# Nanobody variants against repressor protein C

Target, repressor protein C from Enterobacterales: MNMSQKIRAIRKAEGLTQIKFCELTNIPLGTLKNYEGDHSSPGLSTILQITNHPKFEKYTLWLMTDKTAPESGQISPTLSPDGAEHKMSHHLGRKTG

Starting nanobody (VHH): EVQLVESGGGLVKPGGSLRLSCAASGRTFYIYIMAWFRQAPGKEREFVSAISGDGGTGYADSVKGRFTISRDNAKNSLYLQMNSLRAEDTAVYYCAAIRLGPRGSPGKNTAYWGQGTLVTVSS

Predicted starting complex, target first:
């Protein structure tokens, strides 16, 4: 998962639209759209706007290093960046009911 | 509160290798997430790689598989091994030390920066 995909995963895990995420983080909407479309790599300002935000700071370690430290409050999101289920690591899939 | 000095930049041909170093001064090196960022002309400084105090690593997609970050906590040093260099890797490379804010305090992460070292990949 690249950094753009990780940022999308954070937004999705918090149940936020792109517009609401941008409102919270002060990231320009066009910048976020370019990023989630894999058109550009995350700049420093974008990384800081997420990692310094009280709602998203809990993802900082994971965003930068793929590590988590739950005892220290550092976690990862549970959804893929494009809203798909986590099917690739969980190949048994859904069952009806 | 931490001072960072990068070294190892230079001119290299496409396909070549360089190893960057960053010497940190100050206390408690091990608490920082250490990172490399780079800035090409006309672009914002962008993420390259990071390593936590306990050795967890992350890489930008554009460098994954070609660059390797490492740290030596006993020597207060950070390294970036750059292989298979390309023209688009040309940039000033910056060492960063990132301290996470305390749990329960609103997100106050602090970043300290070196002065940068120039890497030029050119025929």
């Amino acid at each position: 998962m690249n950094m753009s995909q990780k940022i999308r995963a954070i937004r999705k895990a918090e149940g936020l639209t792109q517009i609401k995420f941008c409102e919270l983080t002060n990231i320009p909407l066009g910048t976020l759209k370019n990023y989630e479309g894999d058109h550009s790599s995350p700049g420093l300002s974008t990384i800081l706007q997420i990692t310094n935000h009280p709602k998203f700071e809990k993802y900082t370690l994971w965003l930068m290093t793929d590590k988590t430290a739950p005892e220290s409050g550092q976690i990862s999101p549970t959804l893929s960046p494009d809203g798909a289920e986590h099917k690739m690591s969980h190949h048994l899939g859904r069952k009806t009911g | 509160e931490v001072q960072l000095v990068e070294s190892g930049g230079g001119l290299v041909k496409p396909g070549g290798s360089l190893r960057l170093s960053c010497a940190a001064s100050g206390r408690t090196f091990y608490i920082y997430i250490m990172a490399w960022f780079r800035q090409a002309p006309g672009k914002e400084r962008e993420f390259v790689s990071a390593i936590s105090g306990d050795g967890g690593t992350g890489y930008a997609d554009s460098v994954k598989g070609r660059f390797t970050i490492s740290r030596d906590n006993a020597k207060n040093s950070l390294y970036l091994q750059m292989n298979s260099l390309r023209a688009e890797d040309t940039a000033v490379y910056y060492c960063a030390a990132i301290r996470l804010g305390p749990r329960g305090s609103p997100g106050k992460n602090t970043a300290y920066w070196g002065q940068g070292t120039l890497v030029t990949v050119s025929s």

The site was largely helical and included target Met3, Leu44, Ile47, Thr51, Asn52, Thr60 and Met64. The binder met it with framework residues as well as its CDR loops. Residues are numbered sequentially along each chain, not by an antibody scheme.

All structures and outcomes were computed rather than measured, with each mutation judged from a predicted interface. Each trial was built on and compared with the reference, the best design up to that point.

## Trial 1: asparagine in place of Ile51 and Leu100, tyrosine in place of Thr57

In CDR2, Ile51 grazed target Thr65, and Thr57 lay loosely against target Met64, Thr65 and Asp66. In CDR3, Leu100 rested on target Thr60. Together, the mutations were predicted to weaken binding greatly. The variant could not be placed reliably on the target, and this trial alone could not single out a cause.

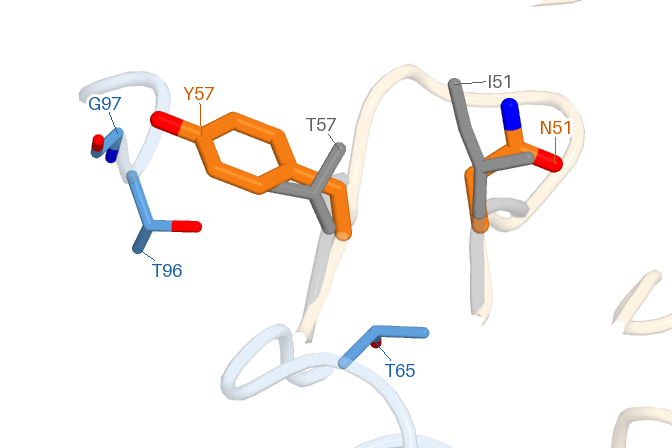
Tyrosine in place of binder Thr57 and asparagine in place of Ile51, with old side chains gray, new ones orange, and target Thr65, Thr96 and Gly97 blue. Only one of the repeated predictions is pictured each time, with dashes for its possible hydrogen bonds; the discussion ignores those that don't recur across predictions.

## Trial 2: serine in place of Gly56

Gly56 of CDR2 made only glancing contact with target Thr65 and Lys67. Serine here was expected to hurt. It lay against target Lys67, while binder Asn109 gained a hydrogen bond to target Thr60. These added contacts did not explain the result; the loop may favor a backbone shape most accessible to glycine.

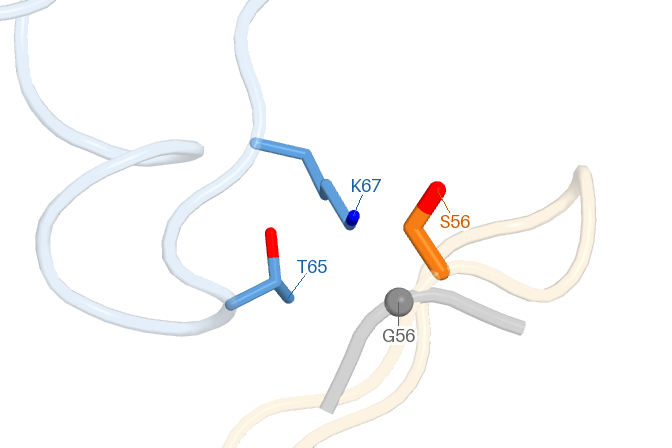
Serine in place of binder Gly56, with target Thr65 and Lys67.

## Trial 3: arginine in place of Gly101

Gly101 of CDR3 had no consistent contact with the target. Arginine was predicted to strengthen binding, and the variant became the reference. The new side chain just reached target Glu57, and binder Lys108 settled against target Asn52. Attraction between arginine and the acidic glutamate plausibly contributed, although their contact was light.

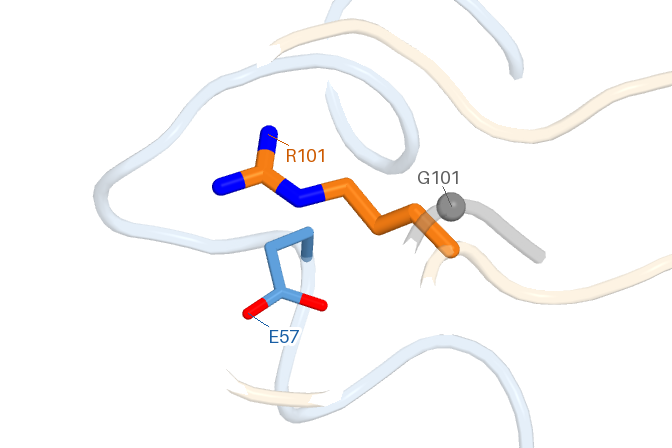
Arginine in place of binder Gly101, with target Glu57.

## Trial 4: asparagine in place of Ser52, leucine in place of Arg103 and Asn109

Ser52 of CDR2 skimmed target Leu61, Thr65 and Lys67. In CDR3, Arg103 hydrogen-bonded to the backbone of target Glu71 and lay on Ser72 and Gly73. Binder Asn109 bonded to the backbone of target Thr51 and, through its own backbone, to target Asn52. The combination was predicted to diminish binding sharply.

The new asparagine contacted target Leu61, and binder Leu103 lay against target Glu57, Lys58 and Gly73. Binder Leu109 kept the bond from its own backbone and met target Thr60. Leucine side chains cannot form hydrogen bonds, so losing those to target Glu71 and Thr51 was a possible cause, though no mutation was isolated.

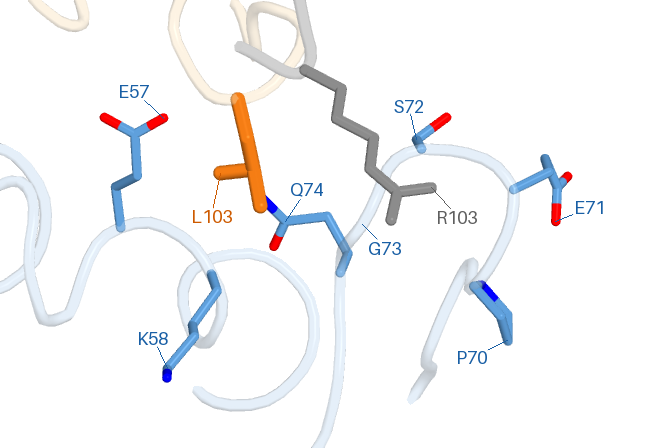
Leucine in place of binder Arg103, with target Glu57, Lys58 and Pro70 through Gln74.

## Trial 5: asparagine in place of Leu100

In the reference, Leu100 of CDR3 sat against target Thr60 and Gln74. This single mutation was expected to hurt severely. No dependable arrangement of the complex emerged. Asparagine is shorter and much more polar than leucine, suggesting that nonpolar packing mattered here and that its loss could have sufficed to explain trial 1.

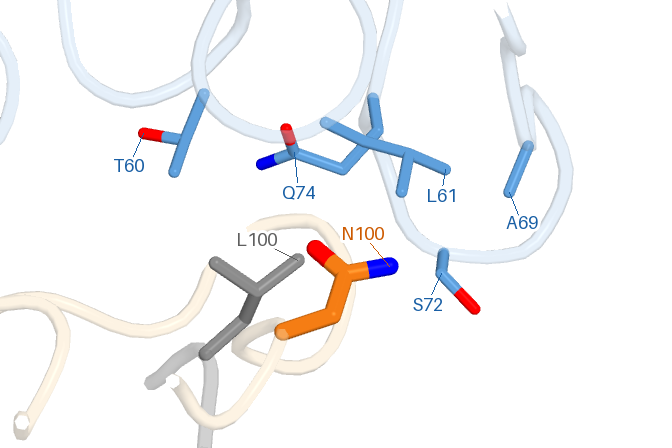
Asparagine in place of binder Leu100, with target Thr60, Leu61, Ala69, Ser72 and Gln74.

## Trial 6: aspartate in place of Gly56, tyrosine in place of Arg101, serine in place of Arg103

Binder Gly56 bordered target Thr65 and Lys67, and binder Arg101 brushed target Glu57. Binder Arg103 engaged the backbone of target Glu71, along with Ser72 and Gly73. Binding was predicted to weaken greatly with these mutations. The variant's position was too uncertain to assign contacts. Removing positive charge near the target's glutamates may have contributed, as may replacing the CDR2 glycine.

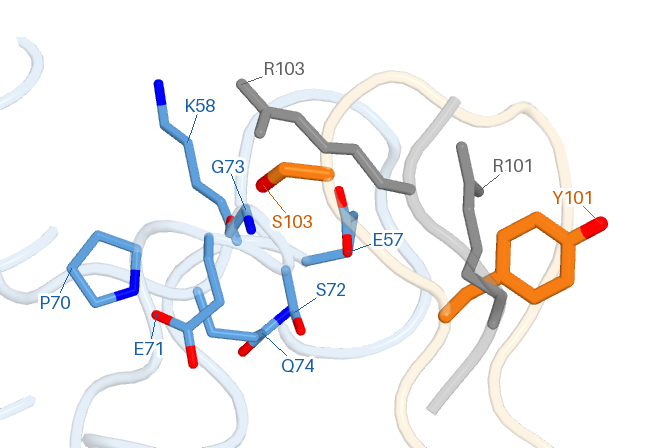
Serine in place of binder Arg103 and tyrosine in place of Arg101, laid onto the reference's pose, with target Glu57, Lys58 and Pro70 through Gln74.

## Trial 7: glycine in place of Asn109

Asn109 of CDR3 hydrogen-bonded through its side chain to the backbone of target Thr51, and through its backbone to target Asn52. Removing the side chain was predicted to diminish binding substantially. Glycine only grazed target Asn52, while binder Ile98 lost its packing with target Met64 and binder Lys108 with target Asn52. The asparagine therefore seemed both to grip the target and to steady the loop.

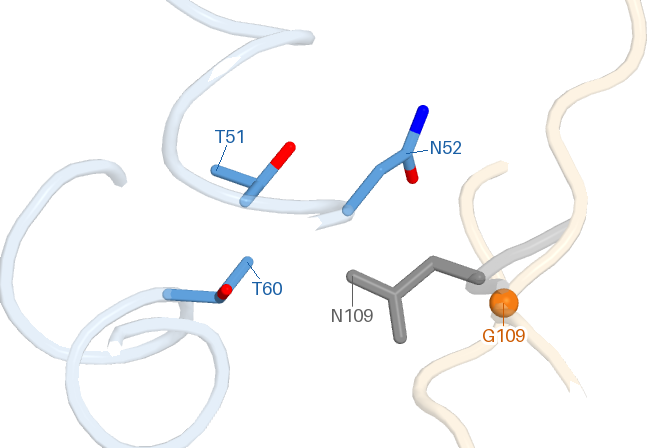
Glycine in place of binder Asn109, with target Thr51, Asn52 and Thr60.

## Trial 8: serine in place of Thr57

Thr57 of CDR2 lightly touched target Met64, Thr65 and Asp66. With serine, predicted binding was essentially unchanged, and the reference was kept. Serine stayed in faint contact with target Thr65 and Asp66, so threonine's extra methyl group apparently contributed little.

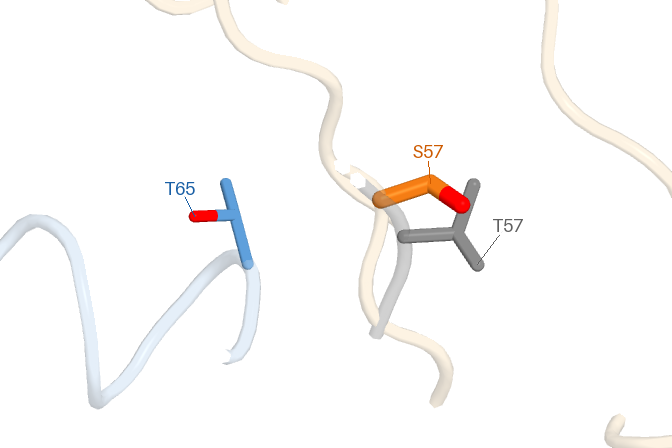
Serine in place of binder Thr57, with target Thr65.

## Trial 9: leucine in place of Gly56

Binder Gly56 lay just within reach of target Thr65 and Lys67. Leucine was expected to hurt badly. The complex could not be modelled with confidence. Taken with the milder effect of serine, this suggested that this part of CDR2 had little room for a side chain or relied on glycine's backbone freedom.

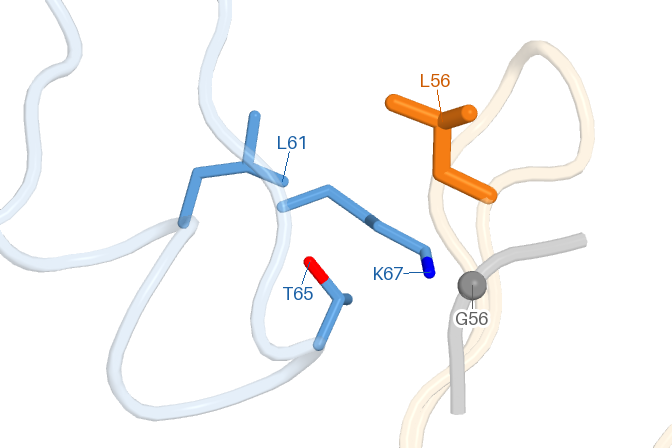
Leucine in place of binder Gly56, with target Leu61, Thr65 and Lys67.

## Trial 10: glutamine in place of Leu100

Binder Leu100 presented its nonpolar side chain to target Thr60 and Gln74. Glutamine was predicted to weaken binding markedly. It lay against target Gln74 and hydrogen-bonded to it, and binder Asp54 gained a salt bridge with target Lys67. However, the packing with target Thr60 disappeared, as did that of binder Arg103 with target Gly73. The new polar interactions apparently could not replace leucine's fit, perhaps because burying an amide costs its bonds to water.

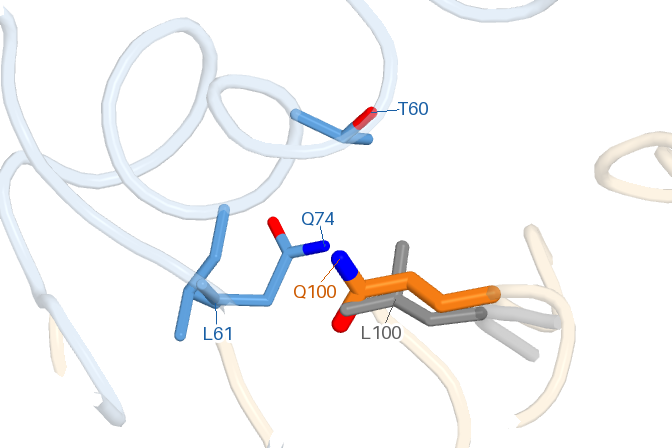
Glutamine in place of binder Leu100, with target Thr60, Leu61 and Gln74.

## Trial 11: methionine in place of Ile33

Ile33 of CDR1 rested on target Leu61 and Met64. The mutation was expected to make little difference and was not carried forward. Methionine kept these contacts and reached target Thr65. Binder Leu100 gained contact with target Leu61, while binder Asn109 lost its backbone bond to target Asn52. Either hydrophobic side chain seemed to suit this patch.

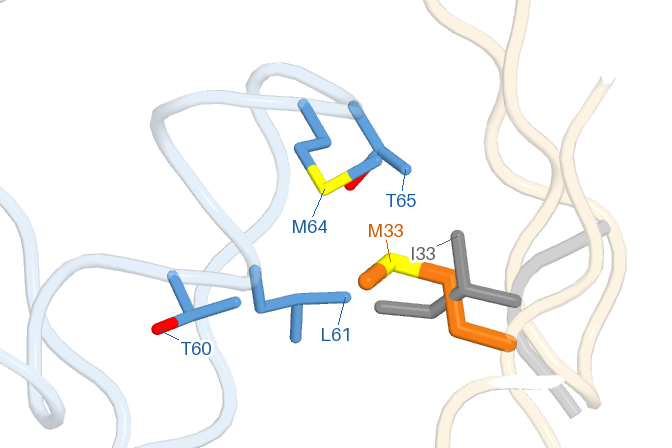
Methionine in place of binder Ile33, with target Thr60, Leu61, Met64 and Thr65.

## Trial 12: leucine in place of Gly58

Gly58 of CDR2 scarcely contacted target Met64 and Thr65. Leucine was predicted to boost binding and joined Arg101 in the reference. It nestled against target Met3 and Met64, probably filling space that glycine had left open. Elsewhere, the backbone of binder Phe47 hydrogen-bonded to target Ser41, and binder Asp54 met target Lys67.

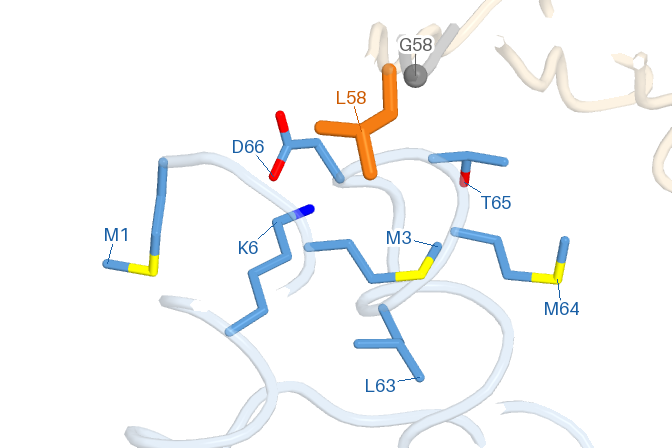
Leucine in place of binder Gly58, with target Met1, Met3, Lys6 and Leu63 through Asp66.

## Trial 13: tryptophan in place of Leu58, phenylalanine in place of Ile98, histidine in place of Arg103

Binder Leu58 contacted target Met3 and Met64, and Ile98 of CDR3 also met that Met64. Binder Arg103 bonded to the backbones of target Pro70 and Glu71 and lay on Ser72 and Gly73. This set was expected to hurt greatly.

Tryptophan lay against target Asn2, Lys6, Thr65 and Asp66 instead of the methionines. Phenylalanine still met target Met64, and histidine kept arginine's packing without its hydrogen bonds. The Phe47 and Asp54 contacts that the binder gained in trial 12 vanished, as did a backbone bond between binder Thr57 and target Thr65. Tryptophan may have been too bulky, but its effect could not be separated from the others.

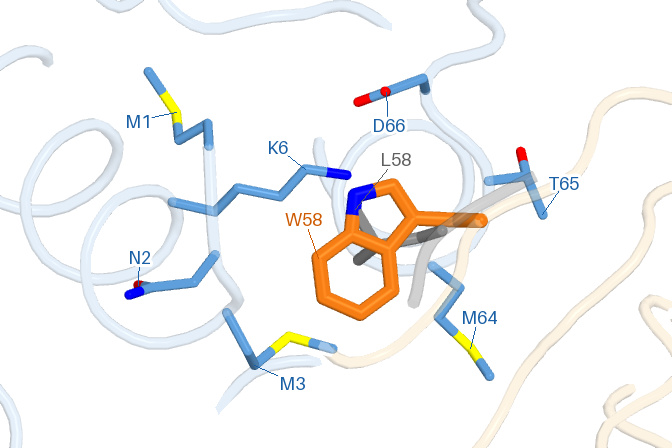
Tryptophan in place of binder Leu58, with target Met1 through Met3, Lys6 and Met64 through Asp66.

## Trial 14: asparagine in place of Leu100, alongside Leu58

Binder Leu100 now sat against target Thr60, Leu61 and Gln74. Asparagine was again predicted to diminish binding sharply. It only brushed those residues, consistent with a need for leucine's nonpolar bulk. Binder Glu44 lost its packing with target Gly43 and a hydrogen bond to Ser45, and binder Phe47 lost its bond to target Ser41. New contacts of binder Ile33 with target Thr60 and binder Ala111 with target Leu48 evidently did not compensate.

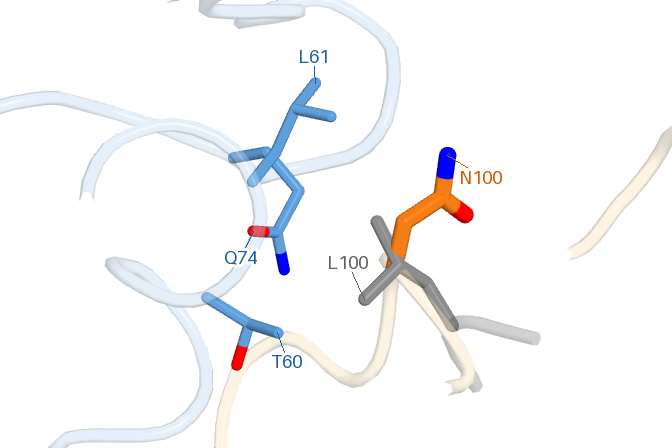
Asparagine in place of binder Leu100, with target Thr60, Leu61 and Gln74.

## Trial 15: threonine in place of Lys108

Lys108 of CDR3 leaned on target Asn52. Predicted binding weakened greatly with threonine. The contact persisted, so the local packing offered no explanation. In the framework, Phe37 gained contact with target Gly43, but binder Glu44 lost its packing there and a hydrogen bond to target Ser45, and binder Arg45 lost its backbone bond to target Leu44. The branched threonine may have altered the loop and shifted how the framework sat.

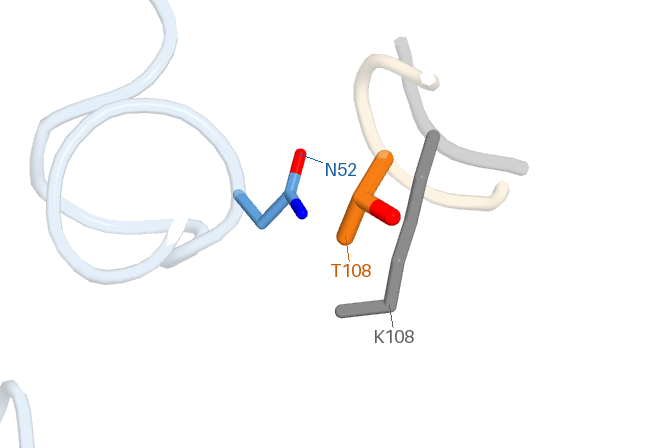
Threonine in place of binder Lys108, with target Asn52.

## Trial 16: serine in place of Tyr30, asparagine in place of Leu58, threonine in place of Ala111

Neither Tyr30 of CDR1 nor Ala111 of CDR3 had a lasting target contact, whereas binder Leu58 rested on target Met3 and Met64. The combination was expected to help and became the reference.

Binder Asn58 hydrogen-bonded to the backbone of target Leu63 and lay against Met64 and Thr65. Binder Ser30 had no regular partner, and Thr111 grazed target Leu48. Backbone bonds from binder Phe47 to target Ser41 and binder Thr57 to target Thr65 were lost. The new hydrogen bond was one possible reason for the gain, but none of these mutations was tested alone.

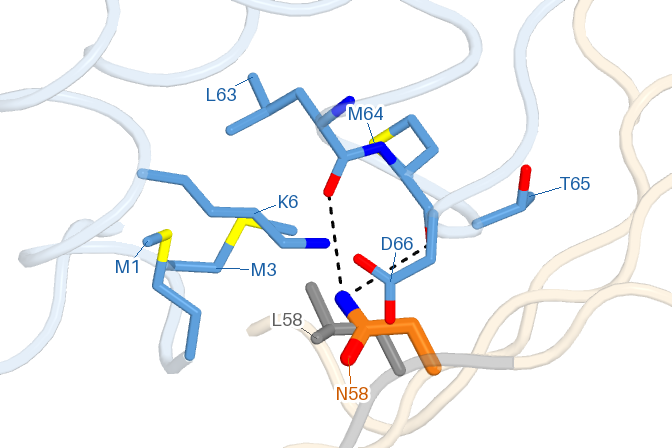
Asparagine in place of binder Leu58, with target Met1, Met3, Lys6 and Leu63 through Asp66.

## The final design and what the predictions favored

The best design overall came from trial 16: EVQLVESGGGLVKPGGSLRLSCAASGRTFSIYIMAWFRQAPGKEREFVSAISGDGGTNYADSVKGRFTISRDNAKNSLYLQMNSLRAEDTAVYYCAAIRLRPRGSPGKNTTYWGQGTLVTVSS

It carried serine in place of Tyr30, asparagine in place of Gly58, arginine in place of Gly101 and threonine in place of Ala111. Its interface was modelled confidently, and it was predicted to bind far more strongly than the start.

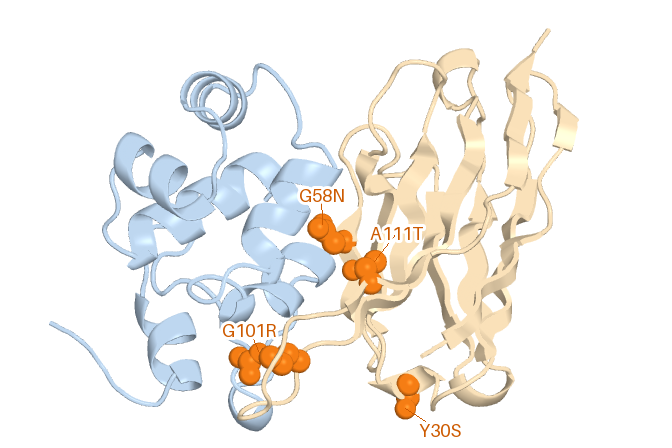
The final complex, with the target pale blue, the binder pale orange and side chains that differ from the start as orange spheres.

The predictions favored a hydrophobic center with polar contacts around it. Binder Phe37, Phe47, Ala50 and Ile98 surrounded target Met64, while binder Phe37, Arg45 and Trp113 covered target Leu44. Binder Glu44 hydrogen-bonded to target Leu44 and Ser45, and binder Asp61 to target Asn2. None of these positions was varied alone, so their roles rested on the modelled contacts.

In CDR3, the predictions favored nonpolar Leu100 against target Thr60 and Gln74, the amide of Asn109 bonded to target Thr51 and Thr60, and the long Lys108 beside target Asn52. They also favored positively charged Arg101, which formed a salt bridge with target Glu57 in the final design. Binder Arg103 was replaced only in combinations, all unfavorable, leaving its own importance uncertain. Binder position 58 suited a medium-sized side chain, either leucine or, with its accompanying mutations, asparagine. Position 33 accepted isoleucine or methionine, and position 57 threonine or serine.

The predictions argued against polar amides at binder position 100, any tested replacement of Gly56, glycine at 109, threonine at 108 and, less certainly, a bulky aromatic at 58.